The target is KdsC, a 3-deoxy-D-manno-octulosonate 8-phosphate phosphatase from Cycloclasticus sp. Its site consists of an exposed strand, the adjoining loops and a nearby helix.

Target sequence: MIELGDDFQQRAKDIKCVIFDVDGVLSDGKLFFDLNGQEYKSFHAQDGQGLKLLQQNGIDVAIISGRSSPIVDRRMKSLGINHIYQGQENKIAAFNDLLTKLKLNGNQVAHVGDDLPDLALMTRVRLAIAVNDANPSILPYCQGQTTRQGGHGAAREVCDSILAAQGKLNMAVKLFTDA

Starting 72-residue minibinder: SAADALGAAVAAIFESDPDGPAEVFIDDDSDEPLELTILGHTVTAPGKSIAELTYDRERDELDVITYDHDDN

Backbone model:
Amino acid sequence: MIELGDDFQQRAKDIKCVIFDVDGVLSDGKLFFDLNGQEYKSFHAQDGQGLKLLQQNGIDVAIISGRSSPIVDRRMKSLGINHIYQGQENKIAAFNDLLTKLKLNGNQVAHVGDDLPDLALMTRVRLAIAVNDANPSILPYCQGQTTRQGGHGAAREVCDSILAAQGKLNMAVKLFTDA
Amino acid sequence: SAADALGAAVAAIFESDPDGPAEVFIDDDSDEPLELTILGHTVTAPGKSIAELTYDRERDELDVITYDHDDN
């Protein structure tokens, strides 16, 4: 994790919910062609593991995406993620609905994004994180940037960094060494 | 063919990440069964389904899980 200020660790300690974008964050954002009514997406297995680790440690995970895909719904549900907002032209409305449901405020939320549409949430959360290959124009609003690219371990890096800041990463590792 | 092109695209994804952390999902919104060849493996799935593909390069194994479109 590249810390873009002096307070990344302090902000990461406050996080109760992490909101991920999908395209360019959980996926690499490449356009995939539709073959006879077909769509495909590729995800990183270690990202999925990180999302599970957050939830196992009492940190809610949510998806807010401007696009809509049955693939995203299937993938995220398989990871136990129930806060899925797709087709969101205005991400602020989904953000406010999520915070009401979770009984949280923006000072308890992290957002992981890659492009200008993410600024709506990044300016409203406690911890804004850009993926490594994000549009550079969002970096002034972020407290961290991943060293890994979107769809290639960036989300896992976020998960691990938040858990480490909260002193929960060693306990999460122990769950697998004791299995 | 379109199937050959899709199979080649998915094979390229698995080859670009040789340690195999990629999970590829194909959404088939047609009524026709999905039939592909990926890295020498035949993949079939029903029409109106989502196929989840993972590849174990060390064992040369392609795993396929299918989900019904109407399954939520």
């Amino acid at each position: 994790m590249i810390e873009l200020g002096d307070d990344f660790q302090q902000r990461a300690k406050d996080i109760k919910c992490v909101i991920f974008d999908v395209d360019g964050v959980l996926s690499d954002g490449k356009l995939f062609f539709d073959l006879n009514g077909q769509e495909y997406k590729s995800f990183h297995a270690q990202d999925g593991q990180g999302l599970k680790l957050l939830q196992q440690n009492g940190i809610d995970v949510a998806i807010i995406s401007g696009r809509s895909s049955p693939i995203v719904d299937r993938r995220m549900k398989s990871l136990g993620i129930n806060h899925i907002y797709q087709g969101q032209e205005n991400k602020i409305a989904a953000f406010n609905d999520l915070l009401t449901k979770l009984k949280l405020n923006g000072n308890q939320v992290a957002h992981v994004g890659d492009d200008l549409p993410d600024l709506a949430l990044m300016t409203r959360v406690r911890l804004a994180i850009a993926v490594n290959d994000a549009n550079p124009s969002i970096l002034p609003y972020c407290q961290g940037q991943t060293t890994r690219q979107g769809g290639h371990g960036a989300a896992r890096e976020v998960c691990d960094s938040i858990l480490a800041a909260q002193g929960k990463l060693n306990m999460a590792v122990k769950l697998f060494t004791d299995a | 063919s379109a199937a050959d092109a899709l199979g080649a695209a998915v094979a390229a994804i698995f080859e670009s990440d040789p340690d195999g952390p990629a999970e590829v999902f194909i959404d088939d919104d047609s009524d026709e069964p999905l039939e592909l060849t990926i890295l020498g493996h035949t993949v079939t799935a029903p029409g109106k389904s989502i196929a989840e593909l993972t590849y174990d390069r060390e064992r040369d194994e392609l795993d396929v899980i299918t989900y019904d479109h109407d399954d939520n």

The binder's first strand pairs with target residues Glu39 to Phe43. Its first helix covers the target's Tyr40, while its sheet faces the target helix bearing Pro70, Ile71, Arg74 and Arg75. All structures and binding effects here are computed, not measured. Each step makes swaps in the binder and is compared with the baseline, the best design so far.

## Step 1: L6M, E23A, I26F

These swaps are expected to reduce affinity. On the binder's strand, Ala23 keeps its backbone hydrogen bond to target Phe43 but loses the salt bridge to Arg75 and the contact with Ala45. Met6 only grazes target Tyr40, which Phe26 touches as isoleucine did. Binder Asp27 also loses its backbone pairing with Glu39. The missing salt bridge is one plausible cause among several.

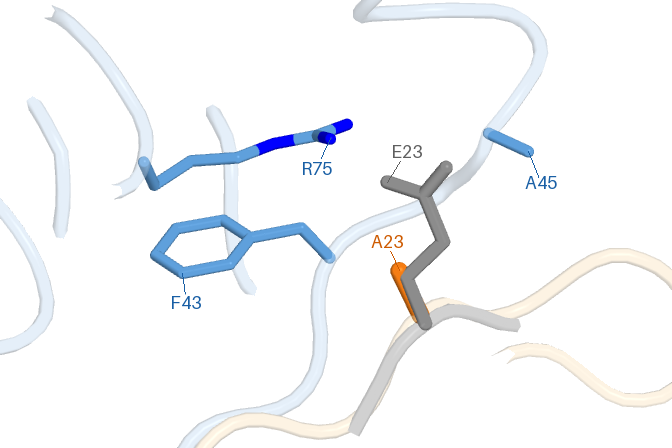
E23A beside target Phe43, Ala45 and Arg75, with the old side chain gray, the new one orange and target residues blue. Dashes in these pictures mark polar contacts in a single prediction; the description keeps to bonds found in a majority of the models.

## Step 2: I50Q

Predicted affinity is essentially unchanged. On the binder's fourth strand, Ile50 rests against target Pro70 and Arg74, whereas glutamine hydrogen-bonds to Arg74 and the Pro70 backbone. The polar contacts seem to make up for the lost packing and no more, so isoleucine stays.

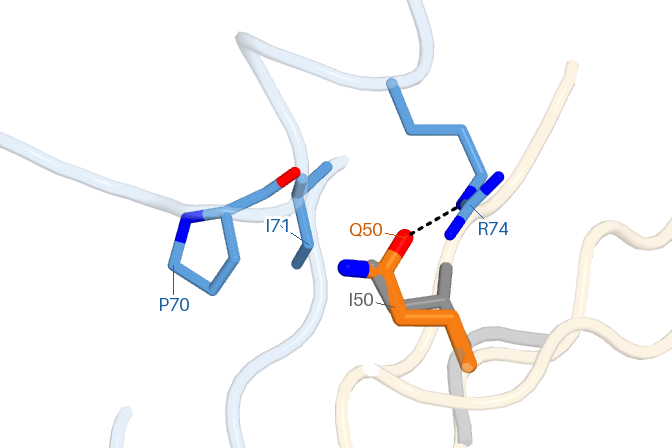
I50Q with target Pro70, Ile71 and Arg74.

## Step 3: A2S, D28N, D71E

This trio is expected to enhance affinity and becomes the baseline. At the end of the binder's first strand, Asn28 hydrogen-bonds to target Gln38, which aspartate merely touched. Binder Leu6 also picks up Phe32. Ser2 and Glu71 remain peripheral, brushing target Asn36 and Arg74 respectively. The neutral amide may suit Gln38 better, though its contribution is not isolated.

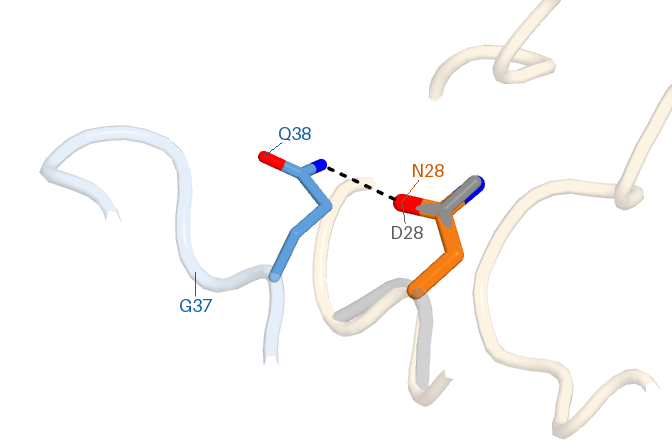
D28N with target Gly37 and Gln38.

## Step 4: A9E, E23A, N28G

Together these are expected to reduce affinity sharply. Binder Glu9 lies against Tyr40 as alanine did, but Ala23 gives up the Arg75 salt bridge and Gly28 the Gln38 hydrogen bond. Binder Asp29 also loses its backbone bond to Gly37, and Leu6 leaves Phe32. Weakening both ends of the paired strand probably contributes.

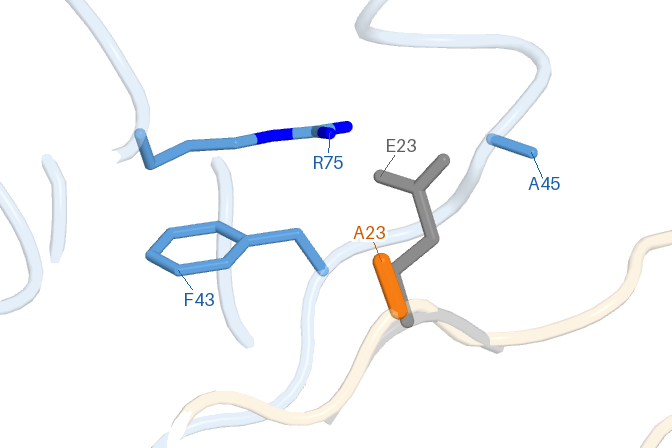
E23A with target Phe43, Ala45 and Arg75.

## Step 5: L6T, I13W, F25R

Expected affinity drops steeply. The variant cannot be placed reliably on the target, so only the old contacts offer clues. Binder Leu6 and Ile13 flank Tyr40, and Phe25 nestles among Phe43, Ile71, Arg74 and Arg75. An arginine there could be repelled by the target's two, while the helix swaps may spoil the fit around Tyr40.

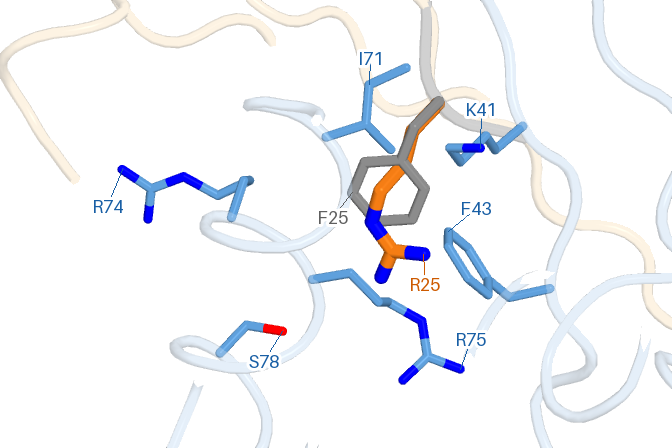
F25R, laid onto the earlier design's pose, with target Phe43, Ile71, Arg74 and Arg75.

## Step 6: T66Q

No real change in affinity is expected. Neither side chain at this position on the binder's fifth strand makes lasting contact with the target, and threonine is retained.

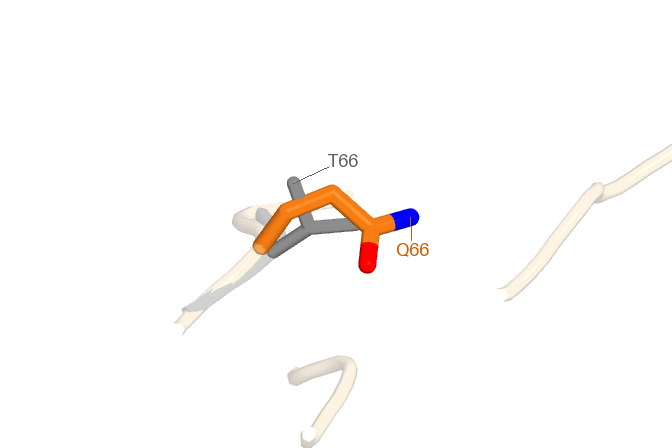
T66Q, with no target residue near enough to draw.

## Step 7: P21L

This single swap is expected to enhance affinity and is carried forward. In the loop before the binder's first strand, both residues keep a backbone hydrogen bond to target Ala45. Proline sits against His44 and Ala45, while leucine spans His44 and Gln46. Its longer nonpolar side chain probably covers this end of the site better.

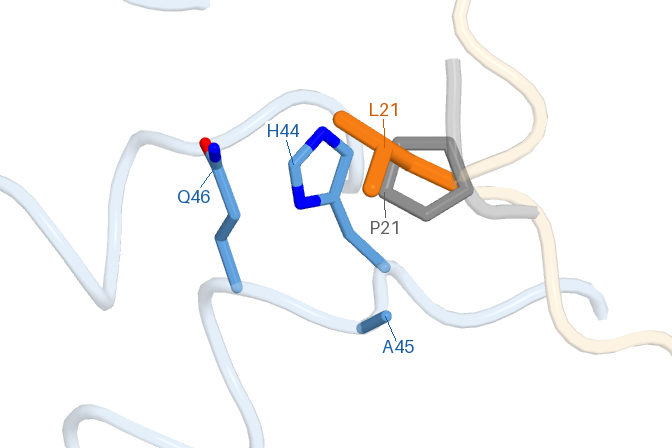
P21L with target His44, Ala45 and Gln46.

## Step 8: A9R

Affinity is expected to hold steady. Arginine on the binder's first helix preserves alanine's contact with Tyr40 and also reaches Phe32. The extra reach brings no evident benefit, so Ala9 remains.

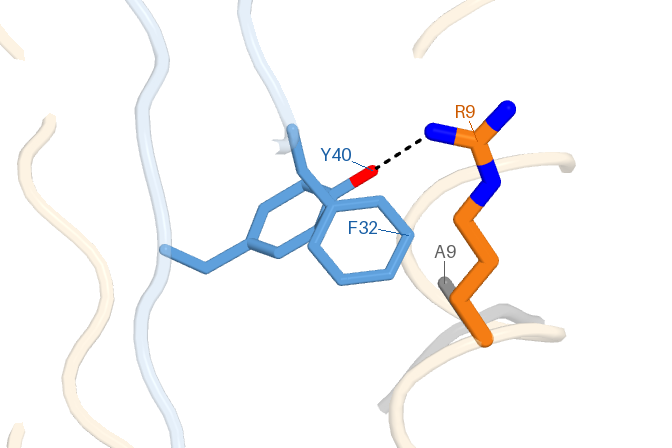
A9R with target Phe32 and Tyr40.

## Step 9: L6W

Tryptophan here is expected to reduce affinity. Binder Leu6 fits against Phe32 and Tyr40. The larger ring keeps Tyr40 but leaves Phe32 for the target's polar Asp34, Gln38 and Glu39, and binder Asp29 loses its bond to Gly37. The bulk may be prying the end of the strand pairing apart.

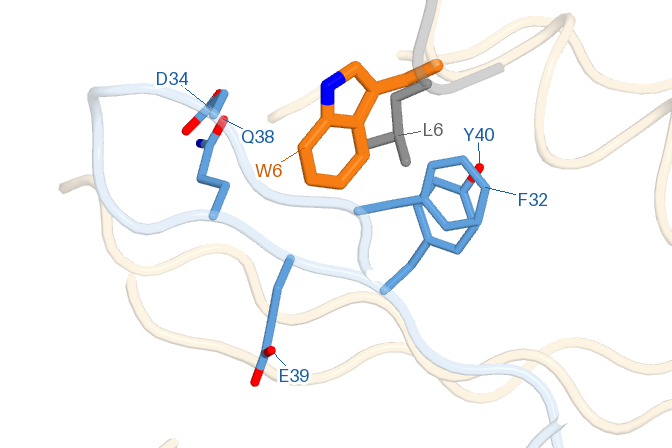
L6W with target Phe32, Asp34, Gln38, Glu39 and Tyr40.

## Step 10: L6Y, D27E, Y67Q

This combination is expected to reduce affinity greatly. Binder Tyr6 hydrogen-bonds to the Glu39 backbone but, like tryptophan, abandons Phe32, and the bond from binder Asp29 to Gly37 again disappears. Binder Glu27 reaches Pro70 yet still places a negative charge near Glu39. Gln67 keeps tyrosine's contact with target Arg74 and adds a hydrogen bond. The large ring at position 6 is a suspect, but the contacts do not explain the size of the drop.

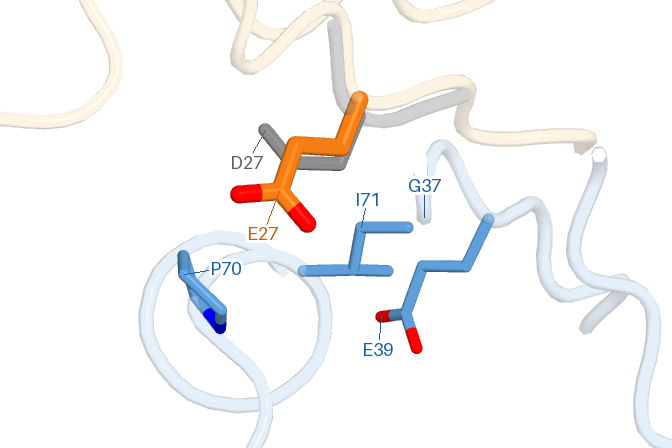
D27E with target Gly37, Glu39, Pro70 and Ile71.

## Step 11: E71D

Reverting this binder loop residue leaves expected affinity about the same. Glutamate skims target Arg74, while the aspartate variant makes a hydrogen bond to it involving the backbone. Glu71 stays, although it probably contributed little to step 3.

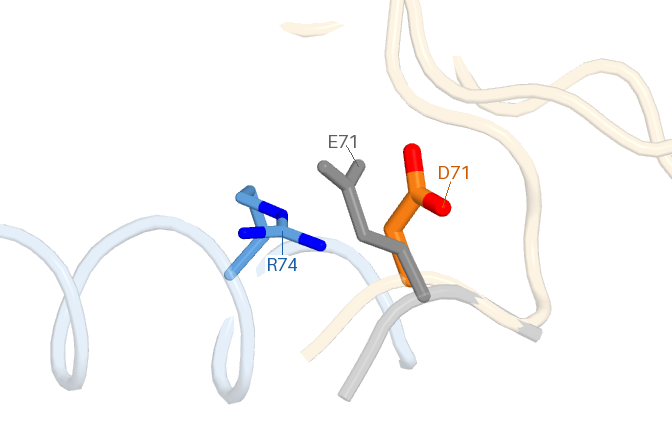
E71D with target Arg74.

## Step 12: L21I, A22V, F25A

These swaps are expected to reduce affinity. Binder Ala25 keeps the backbone bond to Lys41 and touches Ile71, but loses the ring's contacts with Phe43, Arg74 and Arg75. Ile21 no longer reaches target Gln46, and Val22 is as marginal as alanine was. The space vacated by the ring is a likely cost.

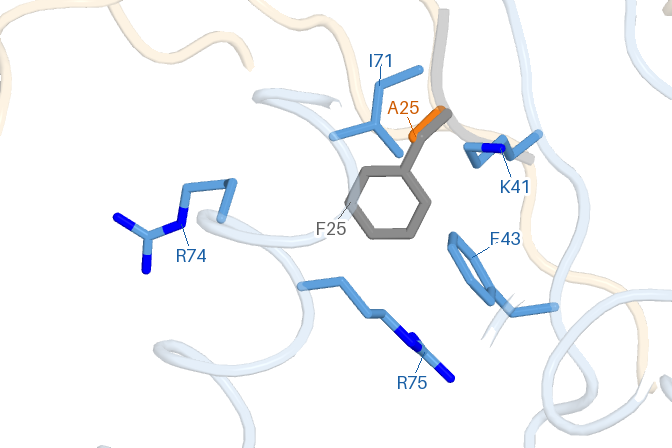
F25A with target Lys41, Phe43, Ile71, Arg74 and Arg75.

## Step 13: A9S, E23M, V24K

A large reduction in affinity is expected. Binder Met23 lies along Ala45 and Arg75 but cannot form a salt bridge. Ser9 loses target Tyr40, while Lys24 presses against it where valine hardly reached. Elsewhere, binder Ile13, Leu21 and Phe25 lose Ser42, Gln46 and Arg74 respectively. Both the lost charge pair and a disturbed fit could be responsible.

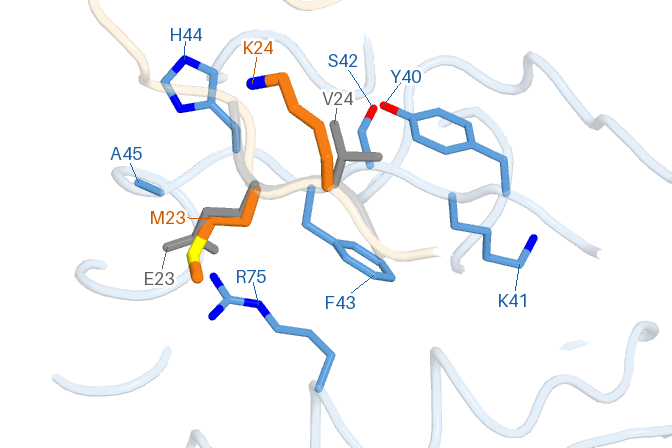
E23M and V24K with target Tyr40, Ser42, Phe43, Ala45 and Arg75.

## Step 14: F25E, D27Y, N28W

Here the swaps are expected to reduce affinity. Binder Glu25 forms salt bridges with Arg74 and Arg75, and Tyr27 removes the like-charge pairing with Glu39. However, Trp28 cannot reproduce asparagine's hydrogen bond to Gln38, and binder Asp29 trades its Gly37 bond for one to Gln38. The new charge pairs apparently fail to offset removing the phenyl ring, rearranging the strand's end, or both.

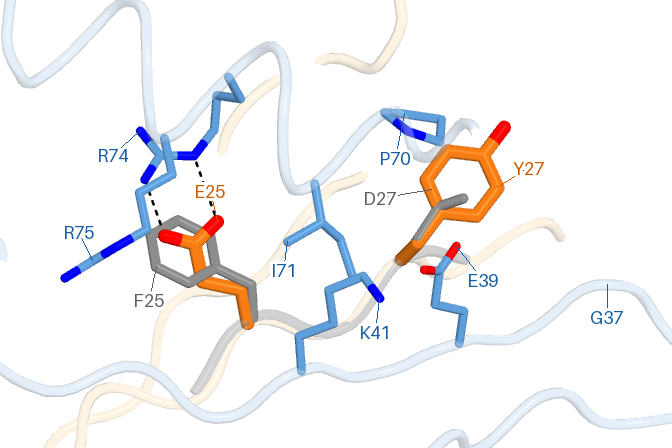
F25E and D27Y with target Glu39, Pro70, Ile71, Arg74 and Arg75.

## Step 15: L6I, A22S, D27L

Expected affinity hardly moves, and the baseline stands. Binder Ile6 retains Phe32 and Tyr40 and adds Gln38, while Ser22 stays marginal. Leu27 keeps the backbone bond to Glu39 and the Ile71 contact, sheds the negative charge and reaches Pro70. That suggests the like-charge pair costs little, unless the other swaps mask a gain.

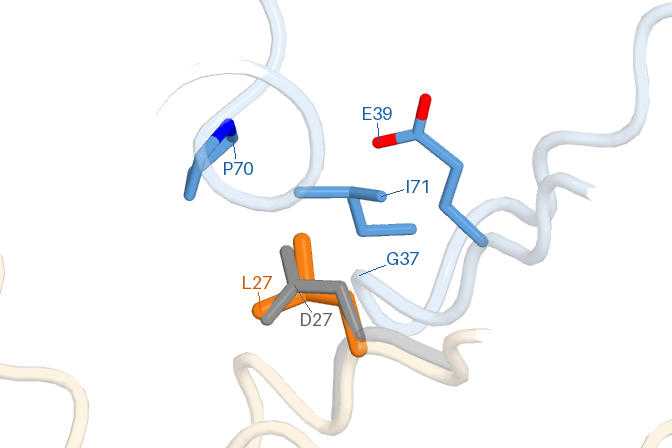
D27L with target Gly37, Glu39, Pro70 and Ile71.

## Step 16: A9T

This swap is expected to be neutral for affinity. Threonine on the binder's helix meets target Tyr40 much as alanine does, so Ala9 is kept.

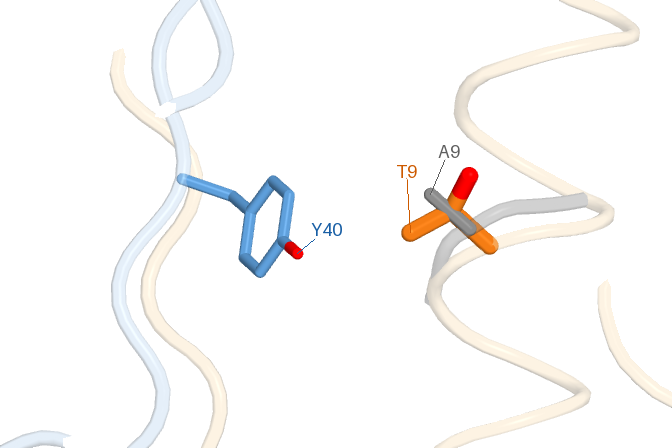
A9T with target Tyr40.

## What the target wants

The best design is the step 7 baseline, carrying A2S, P21L, D28N and D71E. It has a confidently modelled interface and is expected to bind much more strongly than the start.

Final sequence: SSADALGAAVAAIFESDPDGLAEVFIDNDSDEPLELTILGHTVTAPGKSIAELTYDRERDELDVITYDHDEN

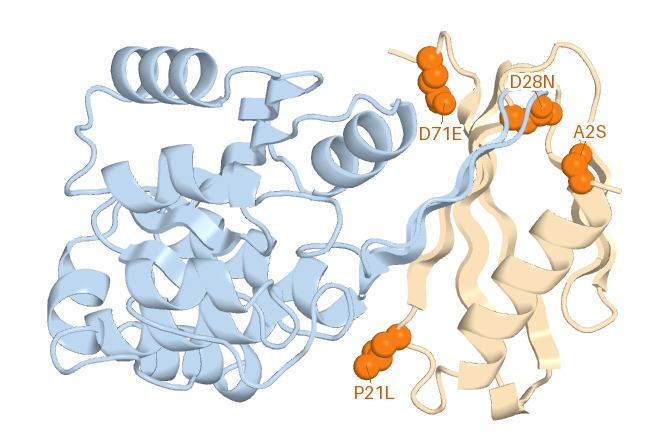
The final complex, with the target pale blue, the binder pale orange and side chains that differ from the start as orange spheres.

The predictions favor a binder strand whose backbone pairs with the target all the way from Gly37 to Ala45. Along it, they favor Leu21 against target His44 and Gln46, Glu23 paired with Arg75, Phe25 among Phe43, Ile71 and the two arginines, and Asn28 bonded to Gln38. Only leucine's benefit was isolated; support for the other three comes from combined swaps.

On the binder's helix, they favor a medium aliphatic residue at position 6 against Phe32 and Tyr40, with Ile13 also covering Tyr40. Binder positions 9, 27, 50, 66 and 71 tolerate some variation.

They disfavor large rings at binder position 6, losing the acid at 23 or the ring at 25, and changes that break the backbone bond between binder Asp29 and target Gly37.